# Shaping a Nanobody Against a CoA-Binding Domain Protein

The starting design is a 116-residue nanobody that lays all three CDR loops against a CoA-binding domain-containing protein from Rhodobacterales. Every structure and binding outcome here is computed rather than measured.

Target sequence: MLENPSDAEIYDLLATPLRIALVGASLNPARASHSVGNMLAGRGHHVVGVNPGHAGTPLFGQLIVARLEDVPGPVDMVDVFRQSDALPAIVETVITQMPSVKVIWTQLDVVHEEAAARARAAGLMVIQDRCPVIEYRRLF

Starting nanobody: QLQLVESGGGLVQAGGSMRLSCAASGSIDNYTSGWHRQAPGKQRELVAAIFDDFTPIDDSVKGRFTISRDNTKNTVYLQMNSLKVEDTAVYYCARHGLAPDHPTYWGQGTQVTVSS

The predicted pose of the binder on its target:
């Protein structure tokens, strides 16, 4: 069902430093987005958390921004920690307002096939239902 | 529907130790599991969580409590040492959704009472 890239493609993506916008950032250590974001930053990625409720608060070595389109500078990858039904709006923001983005990555249990198809038709690589912590362990 | 069942609570003297267990009816691998507590008249608060190798723990119990997980048994543990009267609370096991807006599944809670 899911048409994720190959292991080689995921490995190549993760092997280089990325500028990442992490949607659904949380200051709560019980949330996976907190741990995954810190791991990505610890591996040398530039990670900006997106959370309207905590804009201006330090996280992942950057300041949280309120909206995805507010992330400063170019973004290579959007990493999504939101319910699946939030994905269409995220994809539209990326397509219409964030031309540097090449990859949309959704966390485990975050799957929206119509939104993914829309993103792929616009030329984006889409990874769904995967956790970067697990992929690093599995592929590296 | 994932079910979480806590056990191991009860009465213990200050300075004592206790181990709580939380058995899940399904896999908890790849999810964040946690222990929360609610003392009388207070809000439920996170005590410790576990996600992969990450084990964040509240400062008030750091060095005294340890969270662990056995994925083959779908069980999460909280080892509580050097217990204080202030640790008296209902302790809840939780399995958190991976995204902040995903639901959390809660156990029924188990009472821990620390007597002086």
């Amino acid at each position: 069902m899911l048409e994720n890239p190959s292991d080689a493609e995921i490995y190549d993506l993760l092997a280089t430093p990325l500028r990442i916008a992490l949607v659904g950032a949380s200051l709560n250590p019980a949330r996976a987005s907190h741990s995954v974001g810190n791991m990505l930053a610890g591996r040398g990625h530039h990670v900006v958390g997106v959370n309207p409720g905590h804009a201006g608060t330090p996280l992942f070595g950057q300041l949280i921004v309120a909206r995805l389109e507010d992330v400063p500078g170019p973004v290579d990858m959007v990493d999504v920690f939101r319910q699946s039904d939030a994905l269409p709006a995220i994809v539209e923001t990326v397509i219409t307002q964030m031309p540097s983005v090449k990859v949309i990555w959704t966390q485990l249990d975050v799957v929206h096939e119509e939104a993914a198809a829309r993103a792929r038709a616009a030329g984006l690589m889409v990874i769904q239902d995967r956790c970067p912590v697990i992929e690093y362990r599995r592929l590296f | 529907q994932l079910q979480l069942v806590e056990s191991g609570g009860g009465l213990v003297q200050a300075g004592g130790s206790m181990r709580l267990s939380c058995a899940a009816s399904g896999s908890i691998d790849n999810y964040t599991s946690g222990w929360h507590r609610q003392a009388p008249g207070k809000q439920r608060e996170l005590v410790a969580a576990i996600f992969d190798d990450f084990t964040p723990i509240d400062d008030s119990v750091k060095g005294r409590f340890t969270i662990s997980r056995d994925n083959t048994k779908n069980t999460v543990y909280l080892q509580m040492n050097s217990l204080k009267v202030e640790d008296t609370a209902v302790y809840y096991c939780a399995r958190h959704g991976l995204a902040p807006d995903h639901p959390t599944y809660w156990g029924q809670g188990t009472q821990v009472t620390v007597s002086s």

Numbering runs sequentially along each chain, without an antibody scheme. CDR1 meets target Ala30, Leu108 and Asp109. CDR2 rests against target helices carrying Ser35, Met39, Val133 and Arg137, while CDR3 reaches among target loops around Phe81 and Gln107. Each mutant is built on the best design so far, the current lead.

## 1. Asn30Asp + His96Gln

Binder Asn30 touches target Leu108, and binder His96 touches target Ala30. Is Asn30Asp + His96Gln a stronger binder than the starting design?

No, it is predicted to be weaker. No reliable binding pose emerges, so contacts cannot show which mutation is responsible.

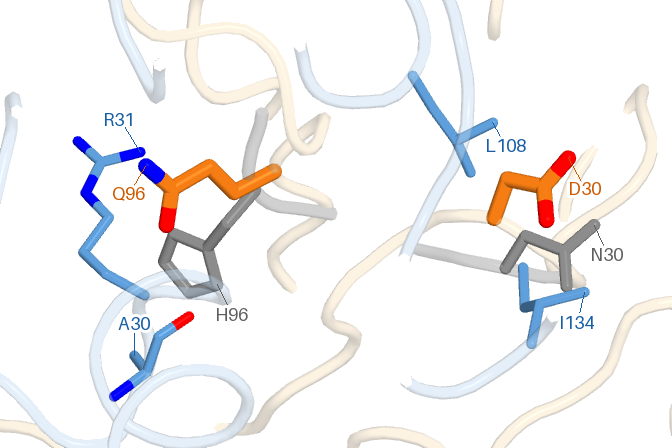
Asn30Asp + His96Gln overlaid on the earlier pose near target Ala30 and Leu108, with old side chains gray, new ones orange and target residues blue. Dashes in these pictures mark polar contacts in a single prediction; the description keeps to bonds found in a majority of the models.

## 2. Asn30Phe + Thr104Gln

Binder Asn30 rests on target Leu108, while binder Thr104 grazes target Arg31. Should Asn30Phe + Thr104Gln be kept or cut?

Cut; predicted binding worsens sharply, and the nanobody's placement becomes uncertain. The phenyl ring may crowd the interface, but its effect is not isolated.

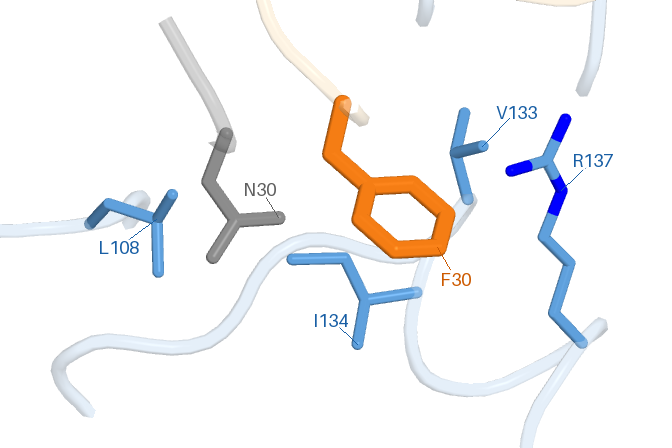
Asn30Phe beside target Leu108 and Ile134.

## 3. Asp53Glu

In CDR2, Asp53 forms a salt bridge with target Arg137. How does Asp53Glu stack up against the current lead?

It comes out ahead in predicted binding and is carried forward. Glu53 keeps the bridge, and binder Ala99 gains a backbone hydrogen bond to target Arg31. The longer side chain may pair the charges more comfortably.

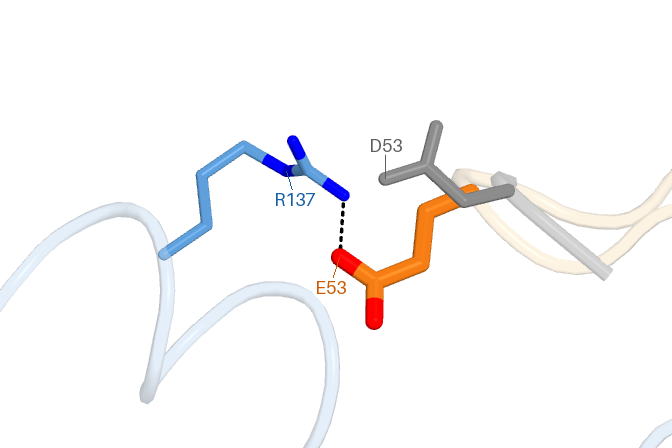
Asp53Glu beside target Arg137.

## 4. Pro56Tyr + Leu98Arg

Binder Pro56 touches target Pro29, and binder Leu98 nestles among target Ala32, Gln107 and Leu108. Does Pro56Tyr + Leu98Arg diminish binding?

No, predicted binding is enhanced, and both mutations join the lead. Tyr56 stays against target Pro29. Arg98 leaves target Ala32 but hydrogen-bonds to Gln107, while binder Phe51 loses target Ser35 and Val36, and binder Ala99 loses its new bond. A hydrogen-bond donor may suit position 98, though either mutation could supply the gain.

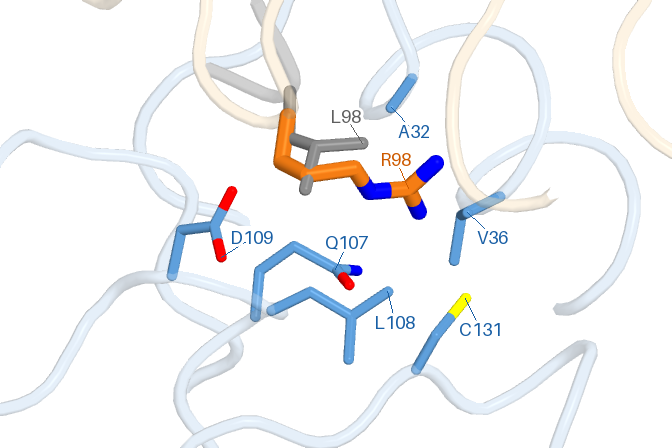
Leu98Arg among target Ala32, Gln107 and Leu108.

## 5. Ala99Leu + Pro100Ser

In CDR3, Ala99 lies against target Phe81 and Arg82, and Pro100 against target Gly24 and Phe81. Does Ala99Leu + Pro100Ser bind more strongly than the current lead?

No, it is modelled as far weaker, with no dependable pose. Added bulk and a looser backbone may together unsettle the loop.

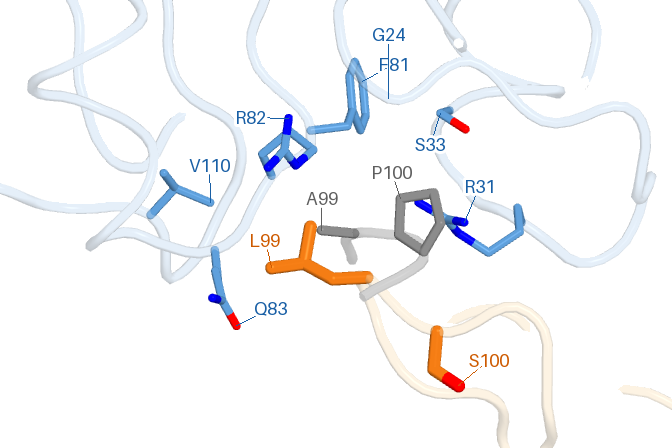
Ala99Leu + Pro100Ser near target Gly24, Phe81 and Arg82.

## 6. Phe54Thr + Arg98Phe + Pro100Asn

Binder Phe54 covers target Ser35, Met39 and Val133. In CDR3, Arg98 bonds to target Gln107 and Pro100 meets target Phe81. Is Phe54Thr + Arg98Phe + Pro100Asn one to keep?

No; computed binding falls steeply, and no convincing complex forms. A hydrophobic cover, a donor and a rigid ring disappear together, so their costs cannot be separated.

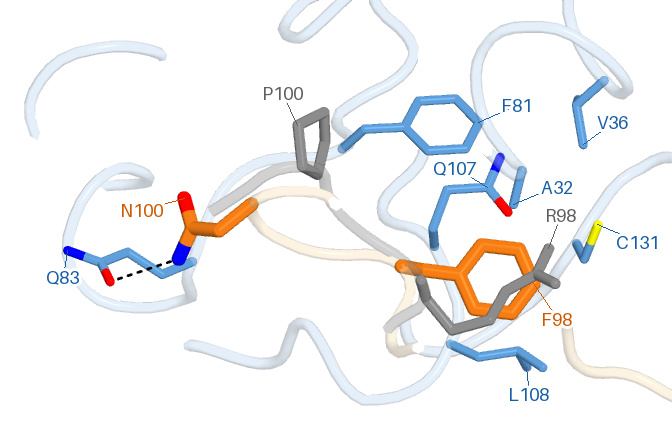
Arg98Phe + Pro100Asn near target Phe81 and Gln107.

## 7. Pro100Ser

Binder Pro100 fits against target Gly24 and Phe81. Where does Pro100Ser alone stand relative to the current lead?

Behind it, by prediction. Ser100 only brushes target Arg31 and Gln83, and the nanobody shifts: CDR1 trades contacts with target Ala30, Leu108 and Asp109 for polar links to Arg137. Proline probably supplies both packing and loop shape.

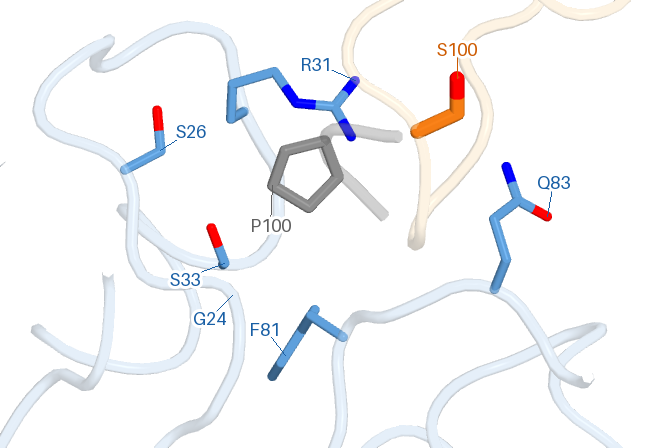
Pro100Ser near target Gly24, Arg31 and Phe81.

## 8. His96Tyr

Early in CDR3, His96 leans on target Ala30. Is binding diminished by His96Tyr?

Yes, predicted binding is greatly diminished, and the pose is unresolved. The larger ring may fit poorly in this particular version of CDR3, but there are no contacts to confirm that.

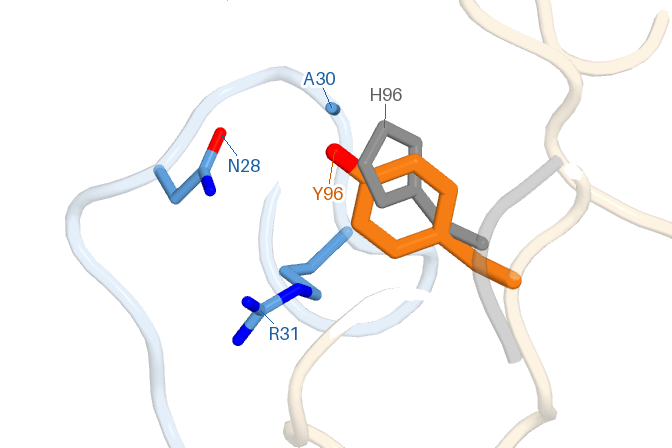
His96Tyr beside target Asn28, Ala30 and Arg31.

## 9. Tyr31Trp + Arg98Lys

Binder Tyr31 hydrogen-bonds to target Asp109, and binder Arg98 to target Gln107. Is Tyr31Trp + Arg98Lys stronger than the current lead?

No, it is expected to bind far more weakly. Trp31 scarcely reaches target Asp109, while Lys98 leaves target Gln107 to form a salt bridge with Asp109. Binder Pro100 also loses target Phe81. The new charge pair apparently cannot offset the disturbed fit.

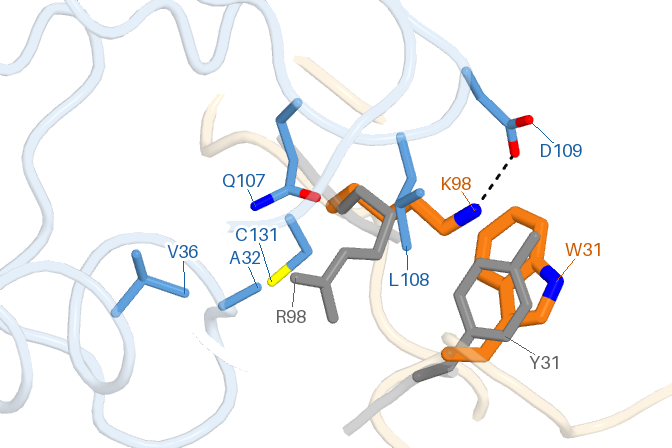
Tyr31Trp + Arg98Lys near target Gln107, Leu108 and Asp109.

## 10. Tyr56Ile + Gly97Ile + Asp101Ile

Binder Tyr56 touches target Pro29, and binder Gly97 skims target Ala32. Binder Asp101 pairs with target Arg82 and hydrogen-bonds to target Gln83. What is the call on Tyr56Ile + Gly97Ile + Asp101Ile?

Cut; modelled binding is much worse, with no trustworthy placement. Losing the aspartate's charge and crowding the glycine position are both plausible causes.

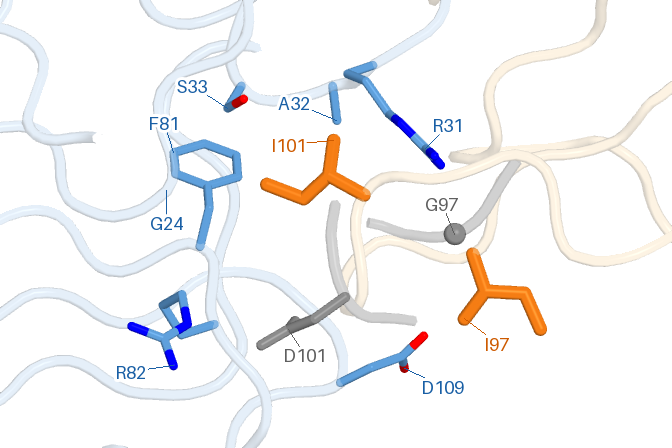
Gly97Ile + Asp101Ile overlaid on the earlier pose near target Ala32 and Arg82.

## 11. Phe51His + Asp52Phe + Arg98His

Binder Phe51 and Asp52 both touch target Val133, and Asp52 pairs with target Arg137. Binder Arg98 contacts target Gln107 and Leu108. How does Phe51His + Asp52Phe + Arg98His compare with the current lead?

It is far ahead in predicted binding and becomes the lead. His51 touches target Ala32 and hydrogen-bonds to Ser35. Phe52 spreads over target Cys131, Val133, Ile134 and Arg137, while binder Glu53 regains its bridge to that arginine. His98 keeps arginine's contacts and adds target Ala32, Phe81 and Cys131. Fuller coverage of nonpolar surface probably helps, though no single mutation can be credited.

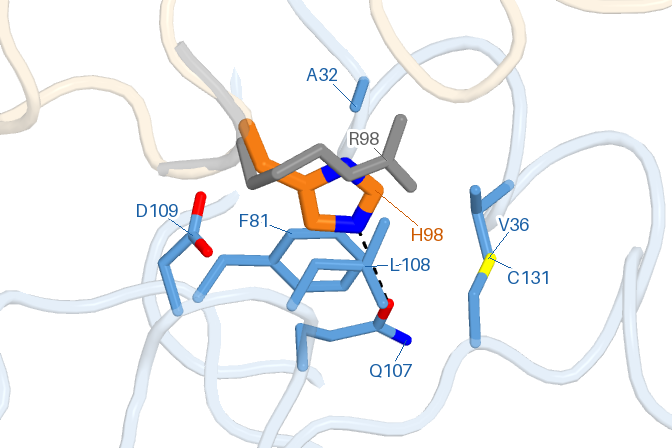
Arg98His among target Phe81, Gln107 and Cys131.

## 12. His51Leu + His98Arg + Pro100Ser

Binder His51 bonds to target Ser35, while binder His98 and Pro100 both touch target Phe81. Does His51Leu + His98Arg + Pro100Ser reduce binding?

Yes, computed binding declines. Leu51 lacks the hydrogen bond, and Arg98 and Ser100 both miss target Phe81. Binder Asp101 switches its salt bridge from target Arg82 to Arg31, suggesting that CDR3 is less well seated.

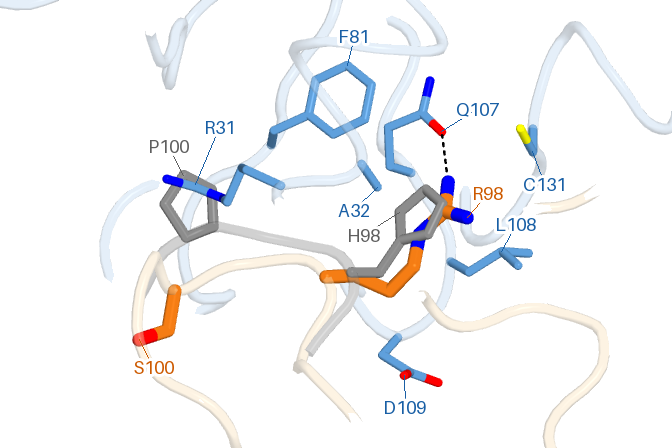
His98Arg + Pro100Ser near target Arg31, Phe81 and Gln107.

## 13. His51Leu + Glu53Lys + His98Trp

Binder His51, Glu53 and His98 make polar links to target Ser35, Arg137 and Gln107, respectively. Is His51Leu + Glu53Lys + His98Trp a stronger binder than the current lead?

No, it is predicted to be far weaker. All three links vanish, although Trp98 packs broadly and reaches target Val36. Lys53 finds no stable partner, plausibly because target Arg137 repels it.

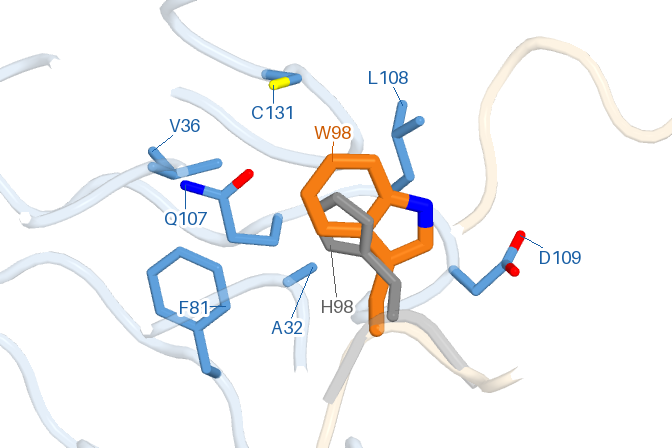
His98Trp among target Val36, Phe81 and Gln107.

## 14. Phe54Leu + His96Tyr + His98Asn

Binder Phe54 covers target Ser35 and Met39. In CDR3, His96 touches target Ala30, and His98 fills the pocket by target Gln107. Is Phe54Leu + His96Tyr + His98Asn a keep, a cut, or indifferent?

Indifferent; predicted binding is about flat, and the lead stays. Leu54 retains target Ser35, Tyr96 rests on target Ala30, and Asn98 touches target Leu108 and hydrogen-bonds to Asp109. Tyr96 was costly in mutant 8, so its effect seems to depend on its surroundings, perhaps the size of residue 98.

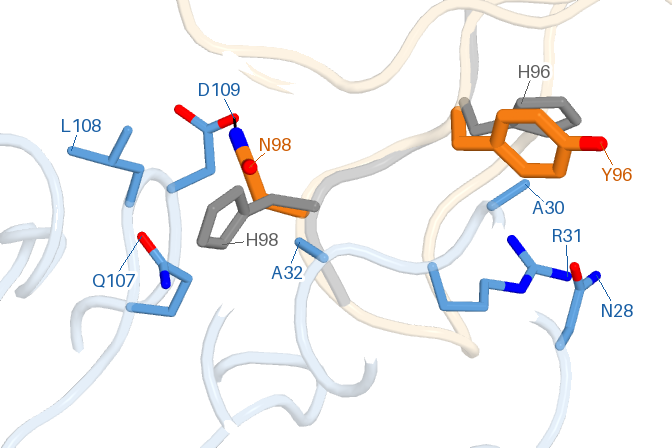
His96Tyr + His98Asn near target Ala30, Leu108 and Asp109.

## 15. His51Leu + His98Trp + His102Glu

Binder His51 and His98 bond to target Ser35 and Gln107, while binder His102 lies against target Gln83 and Asp109. How does His51Leu + His98Trp + His102Glu measure up?

It trails the current lead in modelled binding. Both hydrogen bonds go, and Glu102 brings a negative charge close to target Asp109, probably adding repulsion.

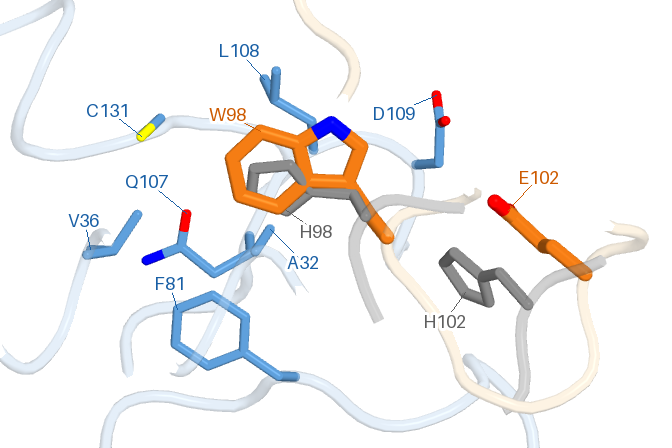
His98Trp + His102Glu near target Phe81, Gln107 and Asp109.

## 16. Tyr31Phe

Binder Tyr31 touches and hydrogen-bonds to target Asp109. Is binding diminished when Tyr31Phe removes the hydroxyl?

No, predicted binding is essentially undiminished, though the lead retains tyrosine. Phe31 only grazes target Asp109, suggesting that the hydrogen bond contributes little.

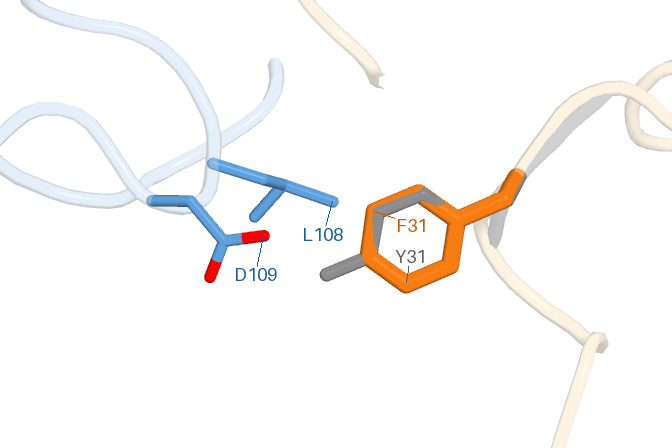
Tyr31Phe beside target Leu108 and Asp109.

## 17. Phe54Ser

Binder Phe54 lies on the target helix bearing Ser35 and Met39. Does Phe54Ser make a stronger binder?

No, it is computed to be weaker. Ser54 loses target Met39 and hardly reaches Ser35. Since leucine was tolerated in mutant 14, hydrophobic bulk may matter more here than aromaticity.

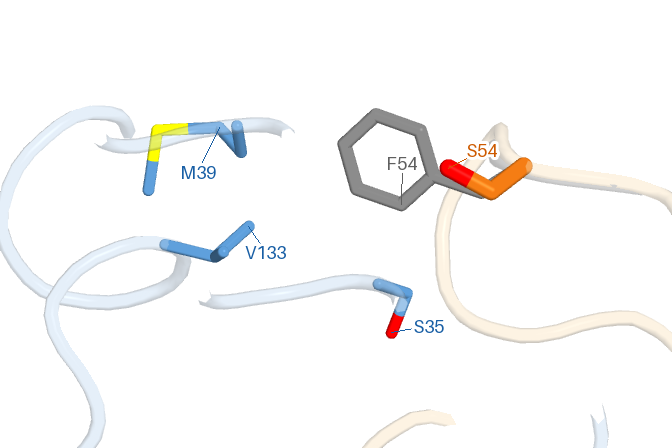
Phe54Ser near target Ser35, Met39 and Val133.

## What the target wants

The best design is mutant 11, which carries Phe51His + Asp52Phe + Asp53Glu + Pro56Tyr + Leu98His relative to the start. Its predicted binding is far better, and its interface is confidently modelled.

Final nanobody: QLQLVESGGGLVQAGGSMRLSCAASGSIDNYTSGWHRQAPGKQRELVAAIHFEFTYIDDSVKGRFTISRDNTKNTVYLQMNSLKVEDTAVYYCARHGHAPDHPTYWGQGTQVTVSS

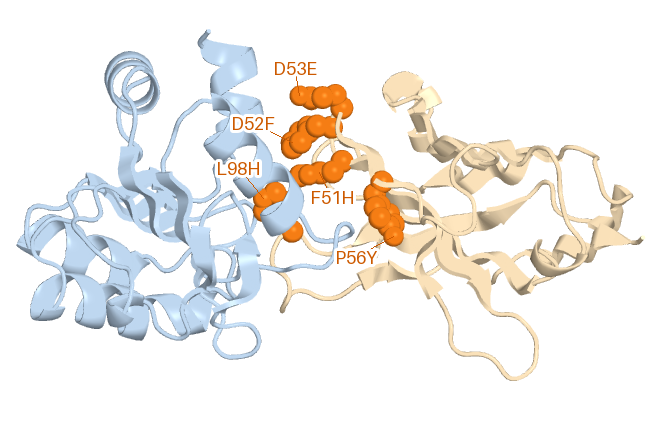
The final complex, with the target pale blue, the binder pale orange and side chains that differ from the start as orange spheres.

The predictions favor an interface carried by CDR2 and CDR3. In CDR2, they favor an acid at 53 facing target Arg137 and a sizeable hydrophobic residue at 54. Within combined mutations, they also favor a hydrogen-bonding residue at 51 and aromatic rings at 52 and 56.

In CDR3, the preferred arrangement has histidine at 98, packing closely while bonding to target Gln107, and proline at 100 against target Phe81. Small residues at 97 and 99 and an aspartate at 101, facing target Arg82, look worth retaining, although none was changed alone.

The predictions argue against serine at binder positions 54 and 100 and, less directly, against like charges beside target Arg137 or Asp109. Tyrosine at binder position 96 is risky and depends on context, whereas the hydroxyl of binder Tyr31 appears dispensable.